A glycine, set in a helix between two isoleucine and glutamine neighbours, leaves a gap among the side chains at this site on the Xre/MbcA/ParS-like antitoxin toxin-binding domain protein from Pollutimonas. The binder is a nanobody of 122 residues, numbered sequentially along the chain rather than by an antibody scheme. Every structure and outcome described here is computed, and none has been measured.

Target: MDPIERILVVQHGIEAENFTNVAQSMRLSKERVAAILGMGASTLDRKIQTKKLLTTDQSERLVATAKLIGQVQTMVEESGDPKGFDAAQWFATWLDKPLSALGGHKPAEIMNTAEGRELVSKLLSTAQSGAYV

Starting nanobody: QVQLQESGGGLVQAGDSLRLSCTTSGSTRILQEMGWFRQAPGEEREFGASILSVGLSIYADSVKGRFTISRDNAKNTVYLQMNSLKAEDTAVYYCAARRDPFSTILSVDVYWGQGTQVTVSS

Here is the predicted structure of the unmutated complex.
């Protein structure tokens, strides 16, 4: 495993303030993002206020979310018109759209597991093929 | 091709602060992950800090609370603010960047700078 791959493996947890930054980028409330990722909102607020670390599991969920937003940004850059595009906000909106590929369920409903987040990545790639090309 | 150039290294006294910068060239795309590694003489290269395009930052335990990573996308630059420097922070500091989005392909583009020396005298 090369050194930069190691920084994507969360070993000790990341600062809870990162949650606030990602939620603000998505333009969603902390409560909504916590619900999407399967985290307790009151415990999270306490960690943010006291500058504590997220657990390893919470940290991986948040890092994976940030990577999915990065995937959206890359997809738009490849389509050739990224000007004015807000990948975090687009992703937050897309998470709430029922998809036929999910039997009418929303991507937000499967974001709380690693397997669900992998499926979301694949659905984004499929959306690019159908929606952007 | 993507090139990374570090600056801001030097010789300082214990307790001082120093700010490293790393600029990118050769790409119009946002680098998904940018970060800093360091290598002391005779040691393996060690992770210091990284920051994702959405501003999510990750720190090694050895630098938490003393170092702050940030990025300025308009300048294509990542910074490492190093406060309360200690002799054990003496190392060559390398900027690194990763373009690979979260995707199903195995291709990984990792770019490294040449390094900048930071020396902290006691």
């Amino acid at each position: 495993m090369d050194p930069i791959e190691r920084i994507l493996v969360v070993q000790h947890g990341i600062e809870a303030e990162n949650f606030t930054n990602v939620a603000q980028s998505m333009r969603l409330s902390k409560e909504r993002v916590a619900a999407i990722l399967g985290m307790g909102a009151s415990t999270l607020d306490r960690k943010i206020q006291t500058k504590k670390l997220l657990t390893t599991d919470q940290s991986e969920r948040l890092v994976a979310t940030a990577k999915l937003i990065g995937q959206v940004q890359t997809m738009v850059e490849e389509s050739g018109d990224p000007k004015g595009f807000d990948a975090a906000q687009w992703f937050a909106t897309w998470l709430d759209k029922p998809l036929s590929a999910l039997g009418g369920h929303k991507p937000a409903e499967i974001m709380n597991t690693a397997e669900g987040r992998e499926l979301v990545s694949k659905l984004l790639s499929t959306a690019q093929s159908g929606a952007y090309v | 091709q993507v090139q990374l150039q570090e600056s801001g290294g030097g010789l300082v006294q214990a307790g001082d602060s120093l700010r490293l910068s790393c600029t990118t060239s050769g790409s119009t795309r946002i680098l998904q992950e940018m970060g800093w590694f360091r290598q002391a003489p005779g040691e393996e290269r060690e992770f210091g800090a990284s920051i994702l395009s959405v501003g999510l930052s990750i720190y090694a335990d050895s630098v938490k609370g003393r170092f702050t990573i940030s990025r300025d996308n308009a300048k294509n630059t990542v910074y490492l603010q190093m406060n309360s420097l200690k002799a054990e922070d003496t190392a060559v500091y390398y900027c690194a960047a990763r373009r690979d989005p979260f995707s199903t392909i195995l291709s990984v583009d990792v770019y490294w700078g040449q390094g900048t020396q930071v020396t902290v005298s006691s």

In the starting complex, CDR1 lies against that glycine, the target's Gly70, and reaches along the helix to Glu77. CDR2 meets a largely hydrophobic patch, while CDR3 touches Ile4 and the surface around Lys67. Throughout, mutated residues belong to the binder and the residues they contact belong to the target.

The first round makes Ser50→Asn in CDR2, where the serine has no steady contact. Predicted binding is weaker, and the model cannot place the variant reliably. A polar amide may be a poor neighbour for the nearby Ile7 and Leu8.

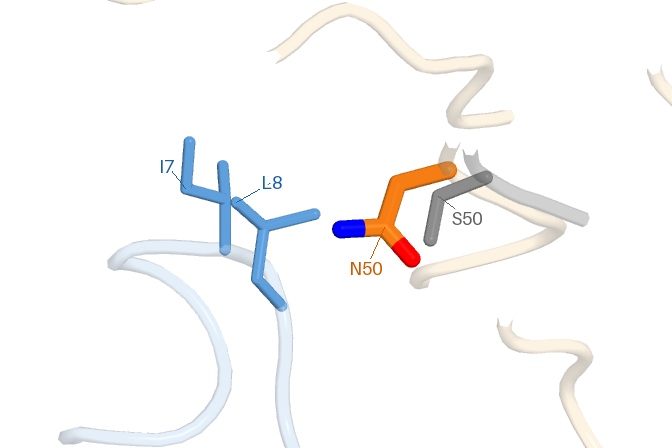
Ser50→Asn near Ile7 and Leu8, with the old side chain gray, the new one orange and target residues blue. Here and below, any dashes link polar atoms that lie close in one sampled model; the description keeps to bonds found in a majority of the models.

Tyr59→Asp replaces a CDR2 ring that only grazes Glu15. The variant underperforms in silico, with no dependable pose. Repulsion between the new carboxylate and the glutamate is one possible cause.

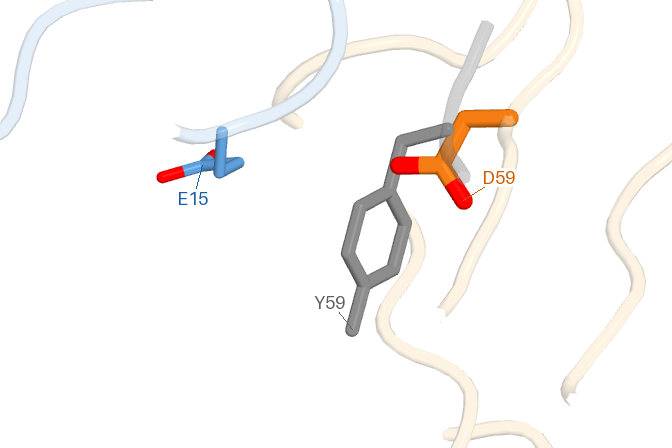
Tyr59→Asp beside the target's Glu15.

Leu56→Thr alters the CDR2 residue that nestles among Ile14, Asn18, Val22, Leu62 and Val63. Predicted binding is far weaker, and the pose becomes uncertain. Threonine is shorter and carries a hydroxyl, so it probably underfills this mostly nonpolar pocket.

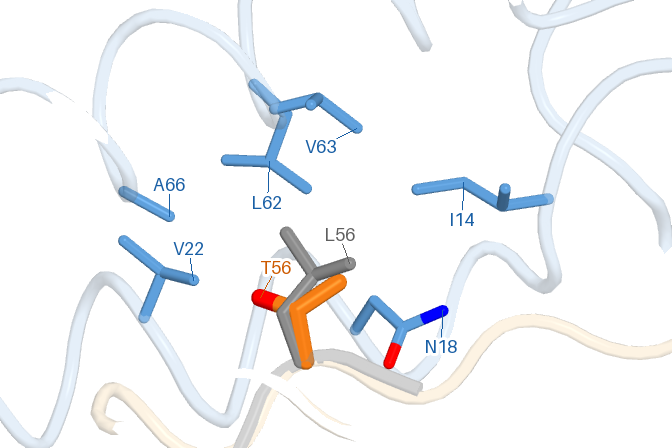
Leu56→Thr, laid onto the earlier pose, with Ile14, Asn18, Val22, Leu62 and Val63.

Ala97→Arg changes a residue at the base of CDR3 that has no lasting contact with the target. By the model, this nanobody is less likely to bind. No trustworthy pose shows why, though a long, charged side chain may crowd the foot of the loop.

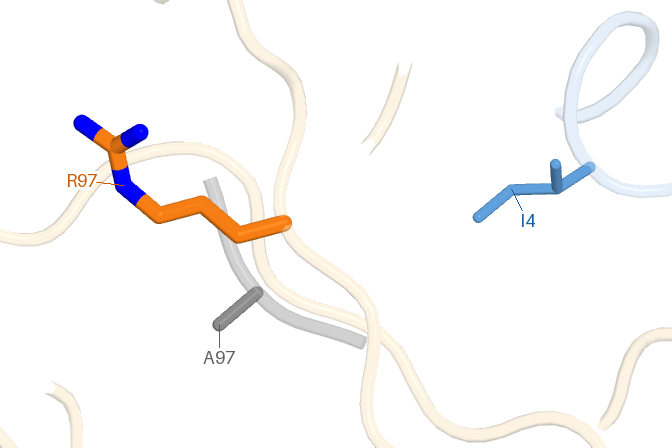
Ala97→Arg near the target's Ile4.

The next round combines Arg29→Thr, Leu52→Asn and Phe102→Tyr. Arg29 rests on Glu77, Leu52 brushes Val63 and Ala66, and Phe102 lies against Lys67, Leu68 and Ser121. The set is predicted to destabilize the complex. With three mutations and no reliable placement, the cost cannot be assigned to any one.

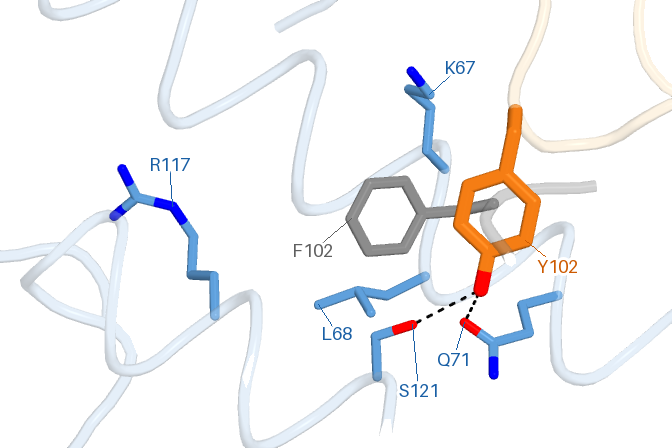
Phe102→Tyr with Lys67, Leu68, Gln71, Arg117 and Ser121.

Gln32→Ser shortens the CDR1 side chain covering Gly70. Predicted binding is about the same, and the starting design is kept. Serine still touches the glycine in a shifted pose, where the binder's Arg98 gains Leu8 and its Ser57 loses a hydrogen bond to Asn18. These changes may roughly cancel.

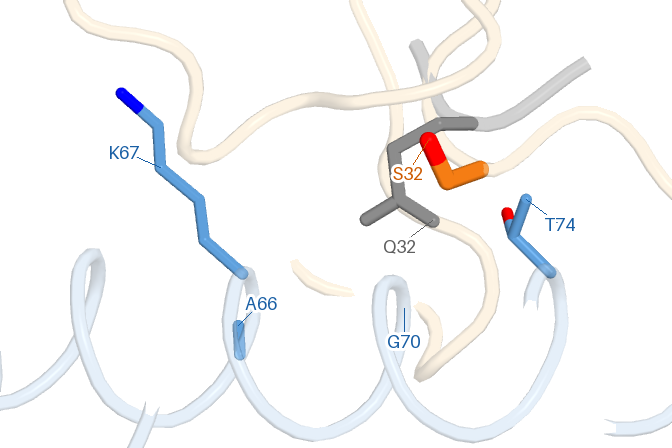
Gln32→Ser with Ala66, Lys67, Gly70 and Thr74.

Val54→Ser, Phe102→His and Val108→Arg are tried together. Val54 sits against Ala66 and Ile69, Phe102 against Lys67, Leu68 and Ser121, and Val108 makes no consistent contact. This combination underperforms in silico and cannot be positioned with confidence. Lost nonpolar packing at position 54 could contribute, but it is not isolated.

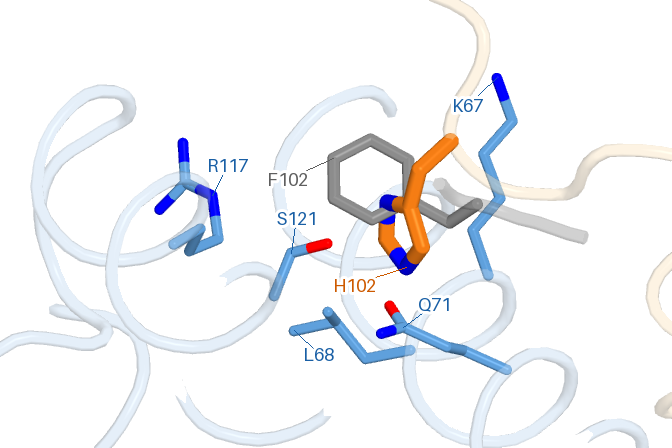
Phe102→His with Lys67, Leu68, Gln71, Arg117 and Ser121.

Leu56→Pro returns to the leucine in the pocket by Val22 and Leu62. The model finds the variant much less likely to bind and settles on no pose. Proline reaches less far than leucine and restricts the backbone, which may both empty the pocket and distort CDR2.

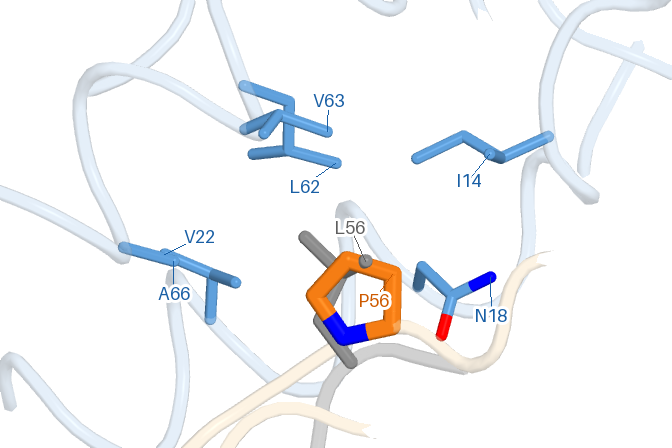
Leu56→Pro with Ile14, Asn18, Val22, Leu62, Val63 and Ala66.

Phe102→Ser removes the CDR3 ring from Lys67, Leu68 and Ser121. Predicted binding is stronger, and this becomes the best design so far. Serine occupies a different spot, against Thr74 and Met75, with a hydrogen bond to Glu78 and backbone-mediated ones to Gln71 and Ser125. The binder's Gln32 also gains hydrogen bonds to Thr74 and the Gly70 backbone. A small polar residue seems to let the loop settle against this helix.

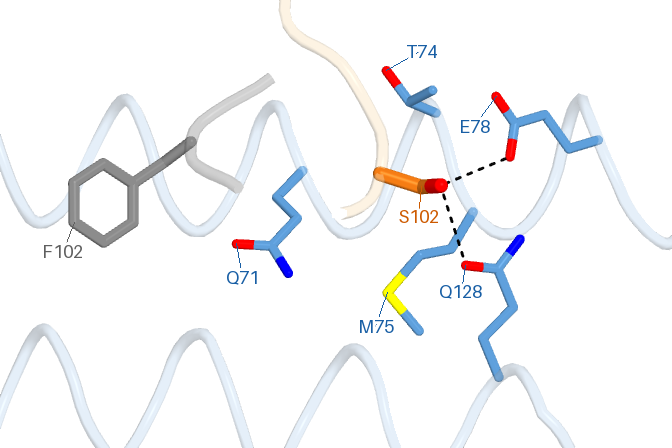
Phe102→Ser, the old binder laid onto the new pose, with Gln71, Thr74, Met75, Glu78 and Gln128.

On that background come Leu56→Phe, Ile58→Phe and Arg98→Lys. Leu56 fills its pocket, Ile58 skims Ile7 and Ile14, and Arg98 touches Leu8. Together they are predicted to destabilize the complex severely, leaving no credible pose. Two neighbouring rings may be too bulky here, although the lysine could share the blame.

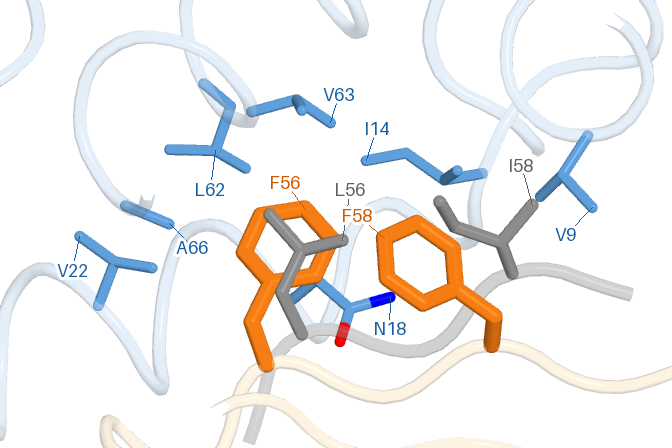
Leu56→Phe and Ile58→Phe with Ile14, Asn18, Val22, Leu62 and Val63.

Leu56→Ile exchanges the residue touching Ile14, Asn18, Val22, Leu62 and Val63 for its isomer. It outperforms the best design so far in silico and is carried forward. Isoleucine keeps all these partners but Ile14, while the binder's Asp100 gains Gly70 and contacts with Pro3 and Leu8 lapse elsewhere. The contacts do not clearly explain the gain. Threonine shares isoleucine's branching, so nonpolar bulk presumably matters more than branching alone.

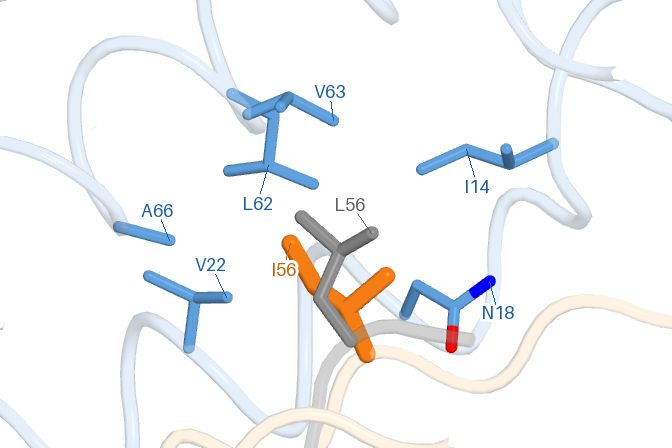
Leu56→Ile with Ile14, Asn18, Val22, Leu62, Val63 and Ala66.

Another round brings Arg29→Phe, Leu52→Tyr and Pro101→Asn. Arg29 leans on Glu77, while Leu52 only just reaches Ala66 and Pro101 grazes Gln71 and Thr74. The trio is predicted to stabilize the complex, and all three are retained. Phe29 keeps the Glu77 contact, Tyr52 packs against Ala66, and Asn101 stays marginal. The binder's Ile105 now covers Lys67 and Leu68, and its Phe37 meets Ile7. Fuller packing may account for the gain, though no single mutation can be credited.

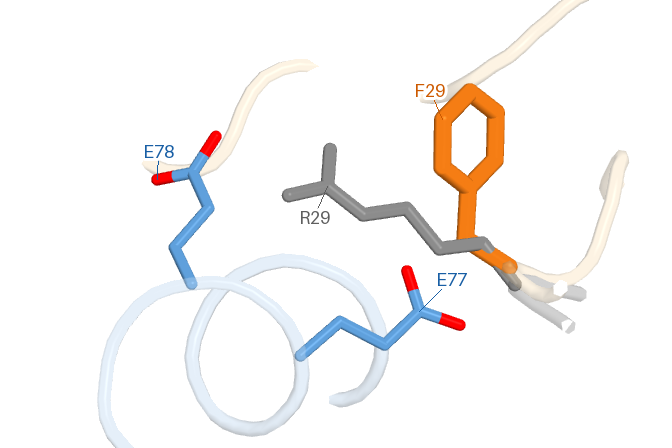
Arg29→Phe beside Glu77 and Glu78.

Glu33→Arg, Ile56→Arg and Ile58→Thr follow. Glu33 lightly touches Leu8, Ile56 occupies the pocket, and Ile58 rests on Ile14. Predicted binding is much weaker, with no convincing pose. Burying a charge at position 56 is a plausible cause, but the other mutations may add to it.

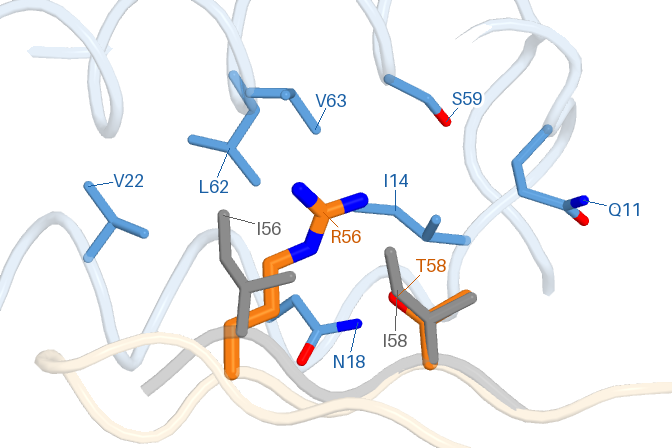
Ile56→Arg and Ile58→Thr, laid onto the earlier pose, with Ile14, Asn18, Val22, Leu62 and Val63.

Ile56→Leu and Ser102→Phe restore two starting residues, alongside Ser103→Gly. Ile56 contacts Asn18, Val22, Leu62 and Val63; Ser102 bonds to Gln71 and Glu78; and Ser103 skims Gln71, Ser121 and Ser125. The variant is less likely to bind, by the model. Leu56 regains Ile14, but Gly103 has no steady partner, and Phe102 lies on Thr74, Met75, Glu78 and Gln128 without serine's hydrogen bonds. The binder's Asp100 and Ile105 also lose packing. The result agrees with the earlier single mutations at 56 and 102, though the glycine's share is unknown.

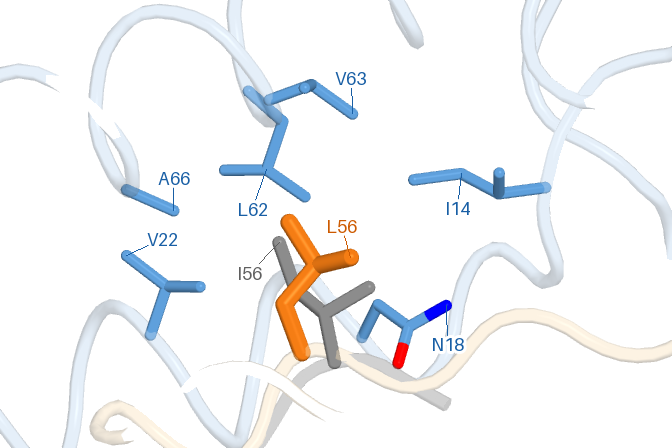
Ile56→Leu with Ile14, Asn18, Val22, Leu62, Val63 and Ala66.

Ser50→Tyr, Ser103→Gln and Val110→Ile enlarge three side chains. Ser50 has no stable partner, Ser103 grazes Gln71, Ser121 and Ser125, and Val110 touches Ile4. This design outperforms in silico and becomes the best so far. Tyr50 packs on Ile4 and Leu8, Ile110 keeps Ile4, and Gln103 remains peripheral. Among other shifts, the binder's Arg98 gains a salt bridge to Asp2, while its Ile56 loses Val63. A ring may cover the nonpolar N-terminal helix as asparagine at 50 could not, but its effect is not separated from the others.

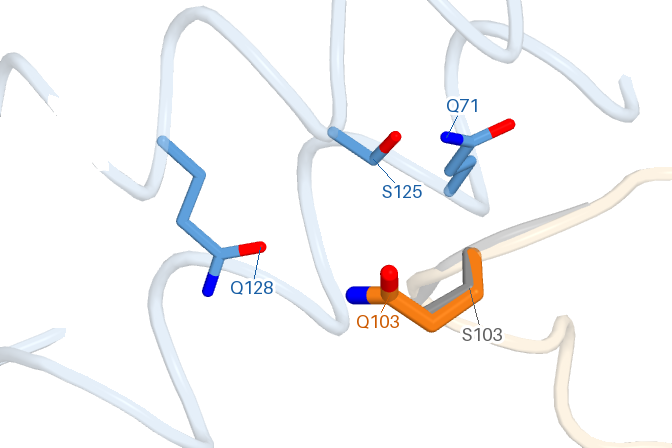
Ser103→Gln with Gln71, Ser125 and Gln128.

Ile30→Val, Tyr59→Asp and Ser102→Thr are then combined. Ile30 packs on Gln73 and has a backbone hydrogen bond with Glu77, Tyr59 brushes His12, and Ser102 bonds to Gln71 and Glu78. Predicted binding falls sharply. Val30 gives up Gln73, Thr102 loses the Glu78 bond, and Asp59 forms a backbone hydrogen bond with His12. Despite new contacts elsewhere, the binder's Gln32, Val54 and Arg99 lose polar links to Gly70, Ser25 and Glu77. These losses probably outweigh the gains, and Tyr59→Asp was already unfavorable alone.

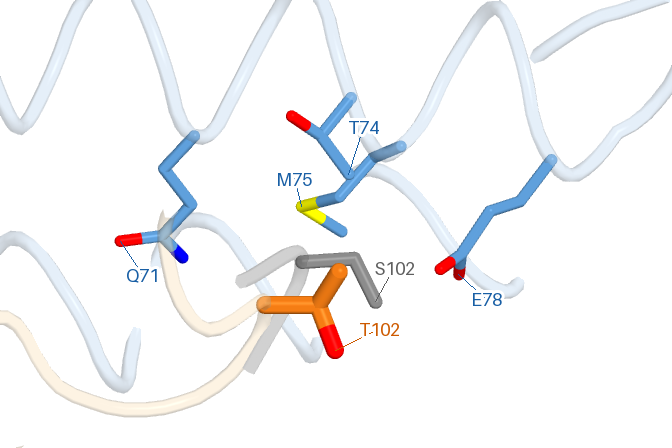
Ser102→Thr with Gln71, Thr74, Met75 and Glu78.

The best design overall carries Arg29→Phe, Ser50→Tyr, Leu52→Tyr, Leu56→Ile, Pro101→Asn, Phe102→Ser, Ser103→Gln and Val110→Ile. It far outperforms the start in silico, and its interface is modelled with confidence.

Final nanobody: QVQLQESGGGLVQAGDSLRLSCTTSGSTFILQEMGWFRQAPGEEREFGAYIYSVGISIYADSVKGRFTISRDNAKNTVYLQMNSLKAEDTAVYYCAARRDNSQTILSVDIYWGQGTQVTVSS

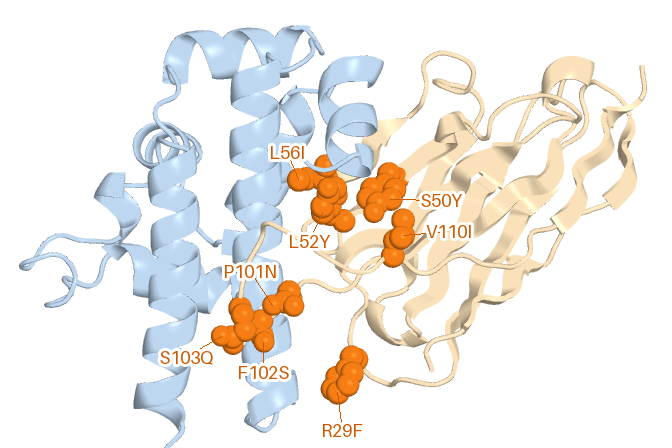
The final complex, target pale blue and binder pale orange, with side chains that differ from the start as orange spheres.

The predictions favor, most clearly, an aliphatic side chain at binder position 56, preferably isoleucine, in the pocket by the target's Val22 and Leu62, and a serine at 102 that hydrogen-bonds to Glu78. On the evidence of combined mutations only, they also favor tyrosines at 50 and 52 over Ile4, Leu8 and Ala66. In the model, the binder's Ile30, Gln32 and Asp100 hold the helix bearing Gly70, Val54 and Ile105 add nonpolar packing, and Arg98 and Arg99 pair with Asp2 and Glu77.

The predictions disfavor threonine or proline at 56, asparagine at 50, aspartate at 59 and arginine at 97. Less certainly, they argue against bulky or charged residues at 56 and anything larger than serine at 102.